A lysine on a helix near the target's C-terminus was the most distinctive residue of this site, offering a positive charge right beside a patch of hydrophobic side chains. The target was a ferrous iron transporter FeoA-like domain-containing protein from Anaerocolumna, and the binder was a nanobody.

Target sequence: MSLALAGIGETRVIVDFTGKDEIKRHLQDMGFVKGESVKLLSENESGLILLVKGVRVAINKGLASKIMVA

Starting nanobody: QVQLQESGGGLVQPGGSLRLSCAASGDVTDDFDFGWYRQAPGHQRELVAVKHDDGSAVYTESVKGRFTISRDNARKMVYLQMNSLKPEDTAVYYCNAWRLDTRSPDFPQYDYWGQGTQVTVSS

Computed backbone of the complex, before any changes:
């Protein structure tokens, strides 16, 4: 499923990405890599607040939609 | 700048169908993702569907198998075909256009919204 659809408090594992290689590289530079756990801490109209590798990361829903999780 | 104009909303009975349209104008490039969001009274705006620039699509679980997002890049049109409509689909539906500009070193994001179109499903 897409990370953009995760519920608050859910922990998911990154399994794939969609989009161009430059976008995938950008996501990897932010800490989103296959096999990494991601927890949705909060959601608002501008995006998602996530916990990734122990760090809070803010991401737009459009960009989150390109991250596939299980 | 990008401008989005939704149309096709209306009143429909449960089980009915509607097709929403979104006309995009301005600096529309082929690296945009397009989406449909909806907001019911008293609720936060929620993602319904996204059509990525690579042709892949994402749908919220409650609409899978009933709604289909499509795009016509030549006409700069985005559509949401809504079948088997239910009262819980009642909302204002917003067209969204989003892109990440990978040609700029700081990867700026551009996020545009339409004014919305009302969909009402009532018995």

Every structure and effect described here was predicted by a model rather than measured. Residues are numbered sequentially along each chain, not by an antibody scheme.

At the start, that lysine, Lys66, formed a salt bridge with Asp33 of the nanobody's CDR1. From CDR3, Trp98 lay against the target's Asn60, Gly62, Leu63 and Lys66, while Leu100, Thr102 and Phe107 met its Ile23, Glu22 and His26, respectively. His52 of CDR2 hydrogen-bonded to target Ser65, and the binder's Leu47 and Val58 covered target Leu5. Each design was built on the best one so far, called the parent, and compared with it.

## Design 1: positions 50 and 53

With phenylalanine in place of Val50 and glutamine in place of Asp53, the nanobody was far less likely to bind, by the model. Both CDR2 residues had been marginal, Val50 grazing target Ser65 and Asp53 just reaching target Lys20 and Lys66. The variant could not be placed reliably. A bulky ring may have crowded the interface, or the lost negative charge may have mattered near the lysines. The parent was kept.

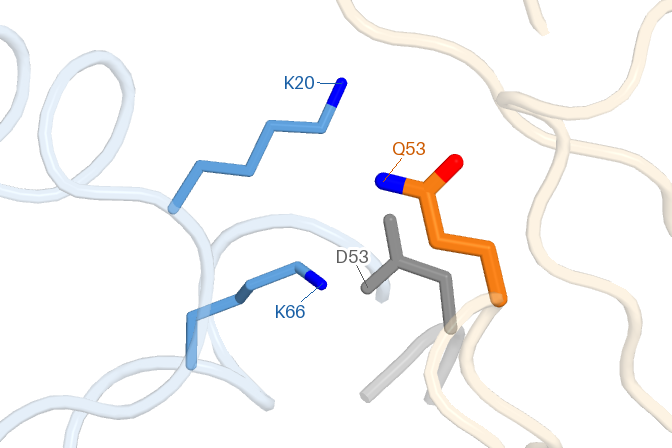
Glutamine in place of Asp53, with the old side chain in gray, the new one in orange, and target Lys20 and Lys66 in blue. Each close-up shows one of several predicted models, with close polar atoms joined by dashes; the description keeps to bonds found in a majority of the models.

## Design 2: positions 33 and 59

Serine in place of Asp33, together with proline in place of Tyr59, gave a poorer predicted binder, and neither was kept. Serine is neutral and could not have reproduced the salt bridge to target Lys66. Tyr59 in CDR2 had only brushed target Leu5, but proline there could have distorted the backbone. With no dependable model of the complex, either explanation remained possible.

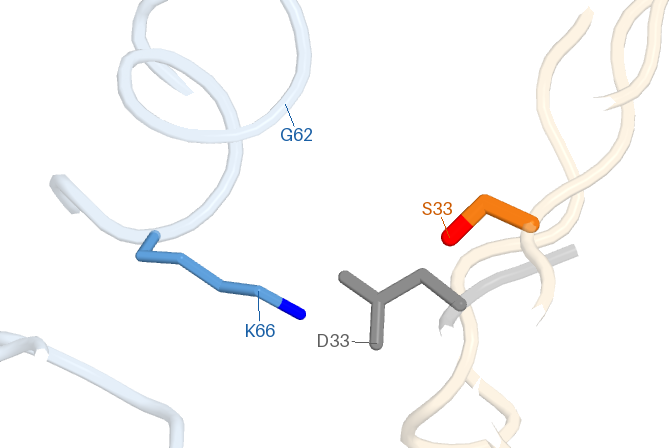
Serine in place of Asp33, shown with target Gly62 and Lys66.

## Design 3: positions 56 and 99

Threonine in place of Ser56 and tryptophan in place of Arg99 were expected to leave affinity about the same. Position 56 in CDR2 skimmed target Thr18 with either side chain, and position 99 in CDR3 made no lasting contact before or after. Elsewhere, binder Asp31 gained a salt bridge to target Lys20, and binder His52 a hydrogen bond to the backbone of target Ser65. These brought no net benefit, so the parent stayed.

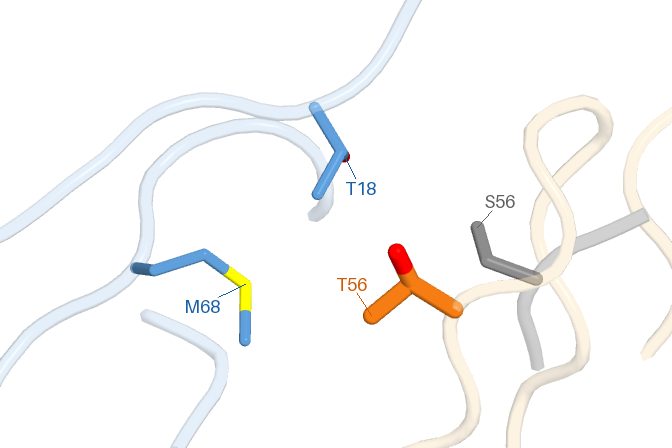
Threonine in place of Ser56, with target Thr18 and Met68.

## Design 4: position 33

Proline in place of Asp33, as a lone change, was expected to reduce affinity sharply. No convincing binding arrangement emerged, and the change was dropped. The result pointed to the salt bridge with target Lys66 as important, although proline also restricts the backbone and might have reshaped CDR1.

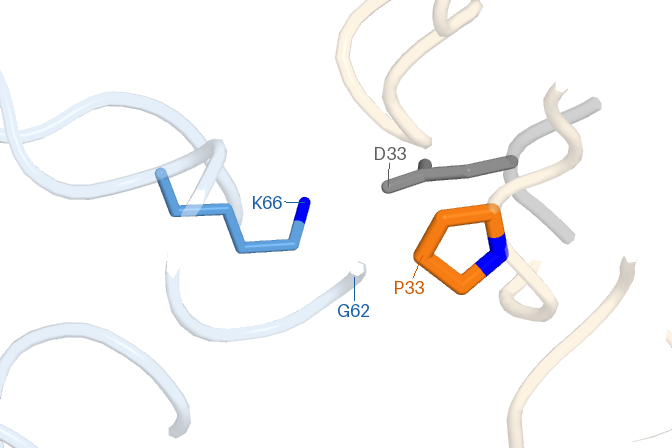
Proline in place of Asp33, near target Gly62 and Lys66.

## Design 5: positions 52 and 54

Aspartate in place of His52 and threonine in place of Asp54 made a comparable predicted binder. His52 had rested on target Ser65 and hydrogen-bonded to it, whereas Asp52 bonded to target Thr18. Thr54 settled against target Gly19, which the old aspartate had only grazed. CDR2 seemed to have traded one set of modest contacts for another, and the parent was retained.

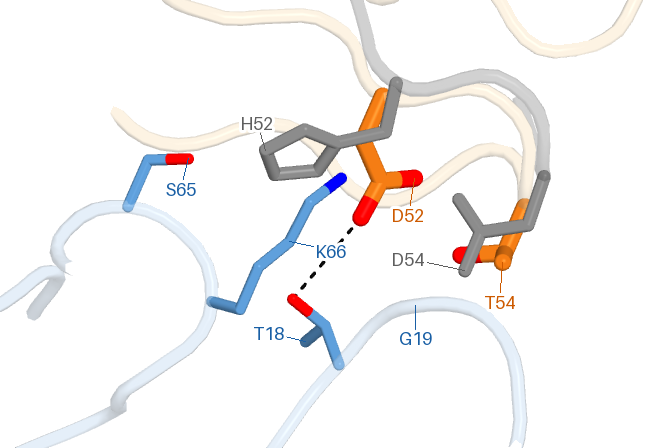
Aspartate in place of His52 and threonine in place of Asp54, with target Thr18, Gly19, Ser65 and Lys66.

## Design 6: position 102

By the model, glutamate in place of Thr102 left the nanobody less likely to bind. This CDR3 threonine had sat against target Glu22, so the change probably brought like charges together. Repulsion was only an inference, since the variant had no trustworthy placement on the target. Thr102 stayed.

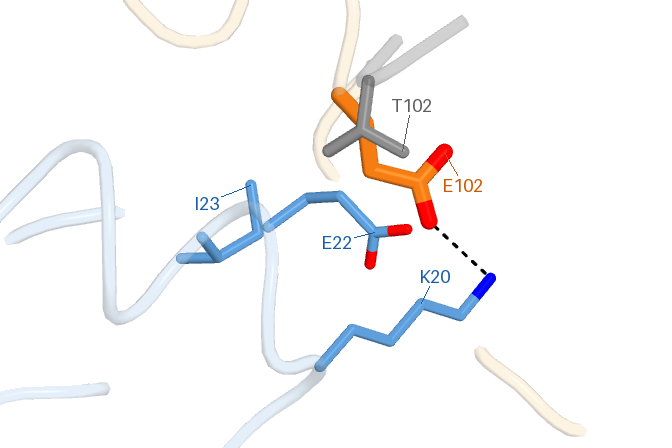
Glutamate in place of Thr102, with target Lys20, Glu22 and Ile23.

## Design 7: position 109

Leucine in place of Gln109 was expected to enhance affinity. The CDR3 glutamine had made only glancing contact with target Asn60 and Leu63, while leucine packed against Asn60 and Lys61. Other binder residues joined in: Asn96 hydrogen-bonded to target Lys61, Asp111 leaned on the same lysine, and Leu47 reached target Ala4.

Lysine has a long hydrocarbon stem beneath its charged tip, and leucine plausibly suited that surface better than a polar amide had. This design became the parent.

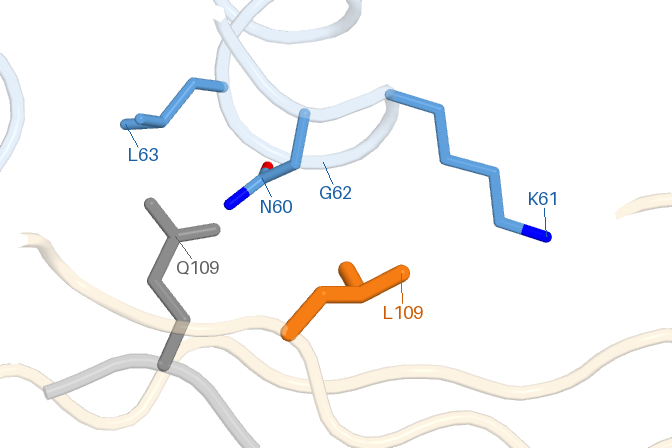
Leucine in place of Gln109, beside target Asn60, Lys61, Gly62 and Leu63.

## Design 8: positions 96 and 107

Tryptophan in place of Asn96 plus glutamate in place of Phe107 produced a much poorer predicted binder, which was discarded. Asn96 had hydrogen-bonded to target Lys61. Phe107 had nestled among target Glu22, Ile23, His26 and Leu63, with a backbone hydrogen bond to Asn60. The new complex was too uncertain to read, but an acid in a partly hydrophobic patch beside Glu22, or a large ring replacing a small polar partner, could each have been costly.

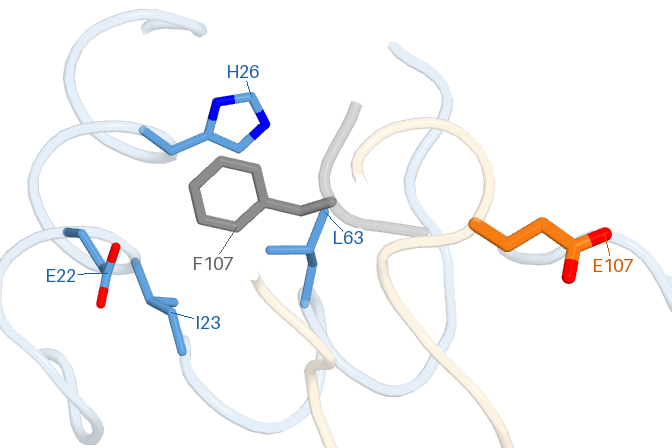
Glutamate in place of Phe107, overlaid on the parent's pose, with target Glu22, Ile23, His26 and Leu63.

## Design 9: position 103

With serine in place of Arg103, the nanobody was about as likely to bind as its parent, by the model. Neither side chain held a steady contact with the target, which probably explained why this CDR3 position tolerated losing both size and charge. The change was not carried forward.

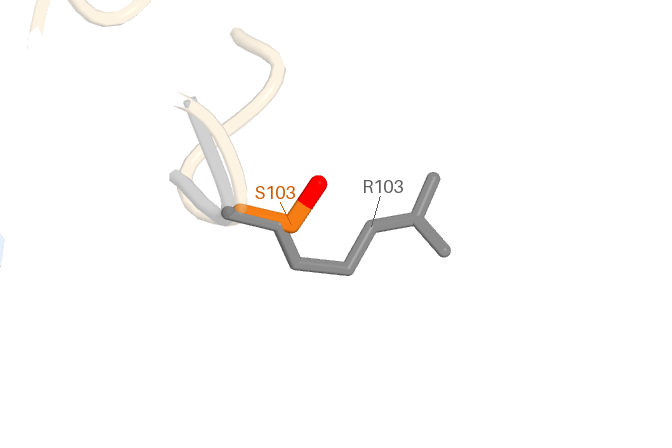
Serine in place of Arg103, with no target residue near enough to be drawn.

## Design 10: positions 100 and 107

Isoleucine in place of Leu100 and tryptophan in place of Phe107 were together expected to reduce affinity. Ile100 still met target Gly62 and Leu63 but lost Ile23. Trp107 kept target Glu22, Ile23 and His26 and the backbone bond to Asn60, but lost Leu63. Both changes were conservative, yet neither new residue spanned Ile23 and Leu63 as the old ones had, suggesting that shape mattered as well as hydrophobicity. The parent stood.

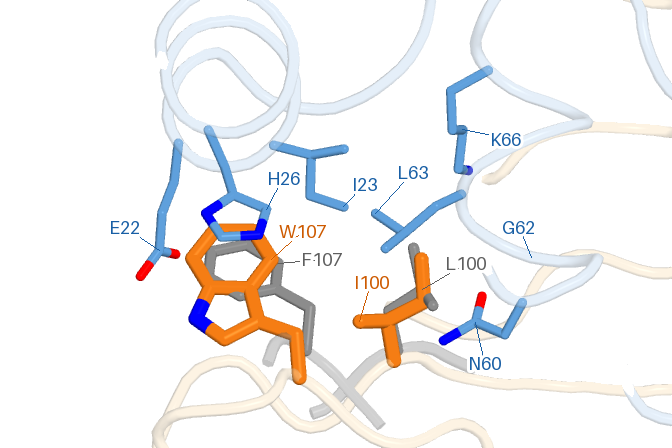
Isoleucine in place of Leu100 and tryptophan in place of Phe107, with target residues including Ile23, His26 and Leu63.

## Design 11: positions 100 and 107 again

Histidine in place of Leu100 and tyrosine in place of Phe107 made binding far less likely, by the model. Both put polar groups where the parent had covered target Ile23 and Leu63. Burying such groups without hydrogen-bond partners is costly, which may be why no reliable complex was predicted. Neither change was kept.

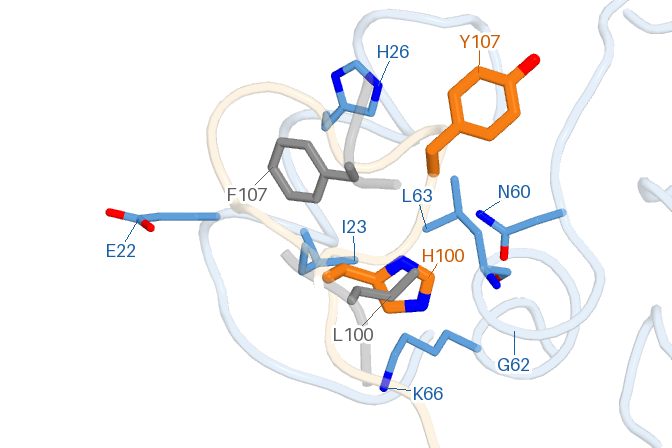
Histidine in place of Leu100 and tyrosine in place of Phe107, with target residues including Ile23, His26, Gly62 and Leu63.

## Design 12: positions 33 and 96

The design with glycine in place of Asp33 and isoleucine in place of Asn96 was a far poorer predicted binder. Glycine could not pair with target Lys66, and the isoleucine side chain could not accept a hydrogen bond from target Lys61. Depriving both lysines of these partners was a plausible cause, though there was no credible pose to check it against. The parent remained.

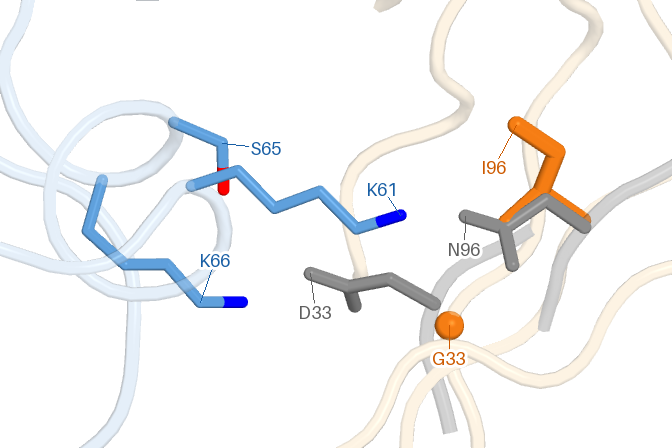
Glycine in place of Asp33 and isoleucine in place of Asn96, overlaid on the parent's pose, with target Lys61, Ser65 and Lys66.

## Design 13: positions 33 and 100

Leucine in place of Asp33, combined with threonine in place of Leu100, was expected to reduce affinity greatly. Leucine resembles aspartate in shape but offers target Lys66 no charge. Threonine is shorter and more polar than the leucine that had covered target Ile23, Gly62 and Leu63. The binding geometry was unresolved and the effects could not be separated, so both changes were left behind.

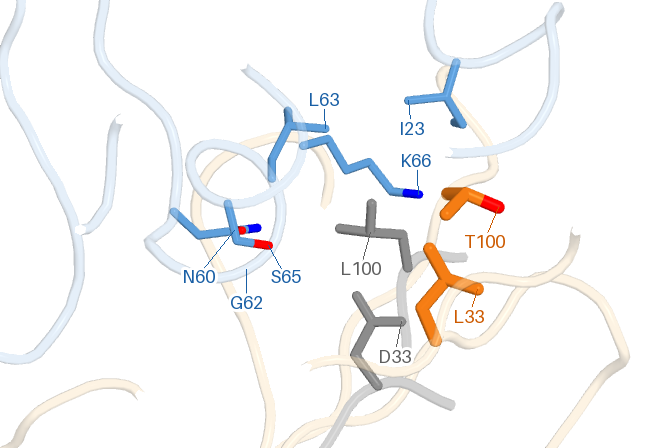
Leucine in place of Asp33 and threonine in place of Leu100, with target residues including Ile23, Leu63 and Lys66.

## Design 14: position 56

Threonine in place of Ser56, this time alone, left expected affinity essentially unchanged. In this parent the serine had no stable contact, and threonine only brushed target Thr18. An extra methyl group at the rim apparently mattered little, consistent with design 3. Ser56 was retained.

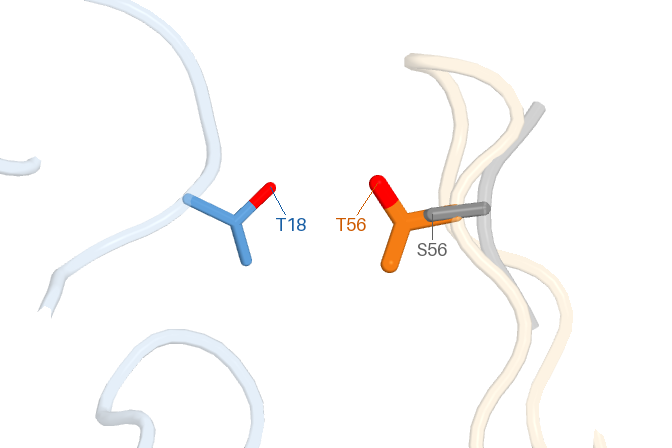
Threonine in place of Ser56, next to target Thr18.

## Design 15: positions 58 and 107

Aspartate in place of Val58 and valine in place of Phe107 yielded a better predicted binder. In CDR2, Val58 had lain on target Ser2 and Leu5, whereas Asp58 lay on Met1 and Ser2, where an acid might suit the chain's amino terminus. The binder's Val50 and Thr60 now packed on target Leu5, and its framework Tyr37 hydrogen-bonded to target Lys61.

Val107 gave up the ring's broad packing and only grazed target Asn60, and binder Thr102 lost its hold on target Glu22. The gains may have outweighed these losses through a slight resettling of the nanobody, but neither change could be credited alone. An aromatic ring at 107 was evidently dispensable in this setting. Both changes passed into the new parent.

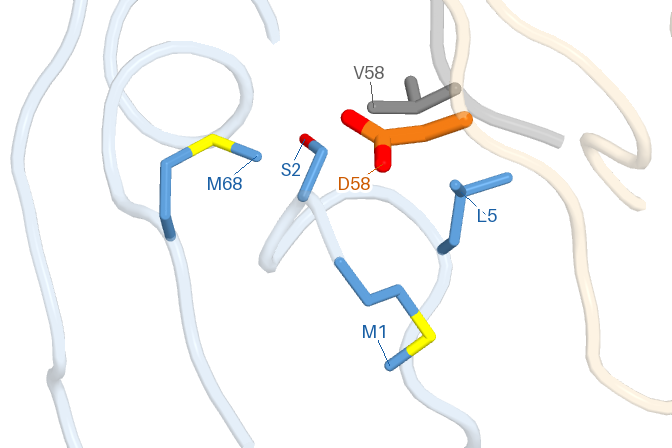
Aspartate in place of Val58, with target Met1, Ser2, Leu5 and Met68.

## Design 16: positions 29 and 53

With asparagine in place of Thr29 and serine in place of Asp53, the nanobody was more likely to bind, by the model. Position 29 in CDR1 had no steady contact in either form. Asp53 had formed a salt bridge with target Lys66 in this parent, and Ser53 hardly reached that lysine, so the local contacts did not explain the result.

Farther away, binder Asp31 gained a salt bridge to target Lys20, and binder Thr102 returned to target Glu22. Binder Pro105 stopped packing on target Ile23 and His26 and moved its backbone hydrogen bond from Asn60 to His26. An indirect adjustment of the loops was one possible cause. Both changes were kept.

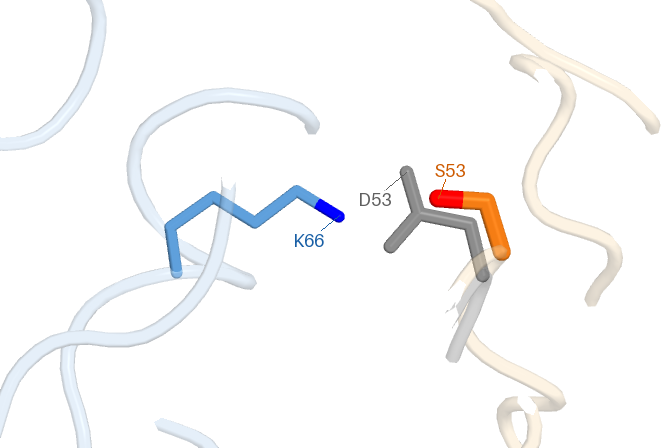
Serine in place of Asp53, with target Lys66.

## The resulting nanobody

Design 16 was the best overall, carrying Asn29, Ser53, Asp58, Val107 and Leu109. It was a far better predicted binder than the starting nanobody, although confidence in its modelled interface was only moderate.

Final sequence: QVQLQESGGGLVQPGGSLRLSCAASGDVNDDFDFGWYRQAPGHQRELVAVKHSDGSADYTESVKGRFTISRDNARKMVYLQMNSLKPEDTAVYYCNAWRLDTRSPDVPLYDYWGQGTQVTVSS

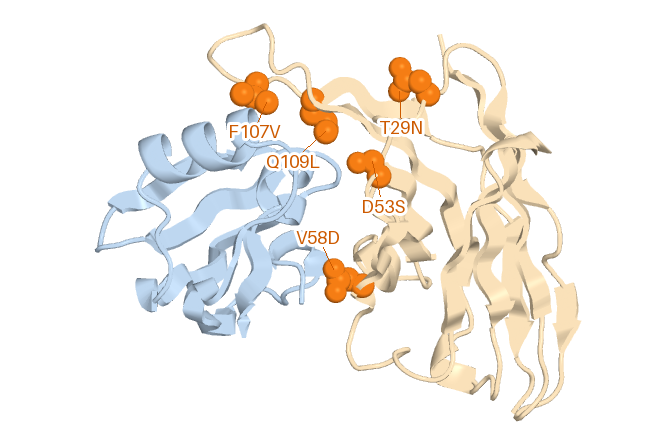
The whole final complex, with the target in pale blue, the binder in pale orange and the side chains that differ from the start as orange spheres.

## What this target wants from a binder

The predictions favored acidic or polar partners for the target's lysines. Binder Asp33 paired with Lys66, and every design that replaced it fared worse, although only proline was tried alone. Binder Asp31 paired with Lys20. Target Lys61 was surrounded by polar contacts from the binder's Tyr37, Asn96 and Asp111 and by packing from Trp98 and Leu109, that leucine being the only gain traced to a single change.

Over target Ile23, His26 and Leu63, the predictions favored nonpolar side chains of suitable shape: leucine at binder position 100, and phenylalanine or valine at 107. In the final model, Val107 packed on His26 and Leu63 and had a backbone hydrogen bond to Asn60. Near the target's N-terminus, the binder's Leu47, Val50 and Thr60 covered Leu5, with Asp58 against Ser2. Binder positions 52, 54, 56, 99 and 103 tolerated the changes tried.

The predictions argued against losing the acid at 33 or putting glutamate at 102, beside target Glu22. On the weaker evidence of paired changes, they also disfavored polar side chains at 100 and 107, hydrophobic replacements for Asn96, and a bulky ring at 50.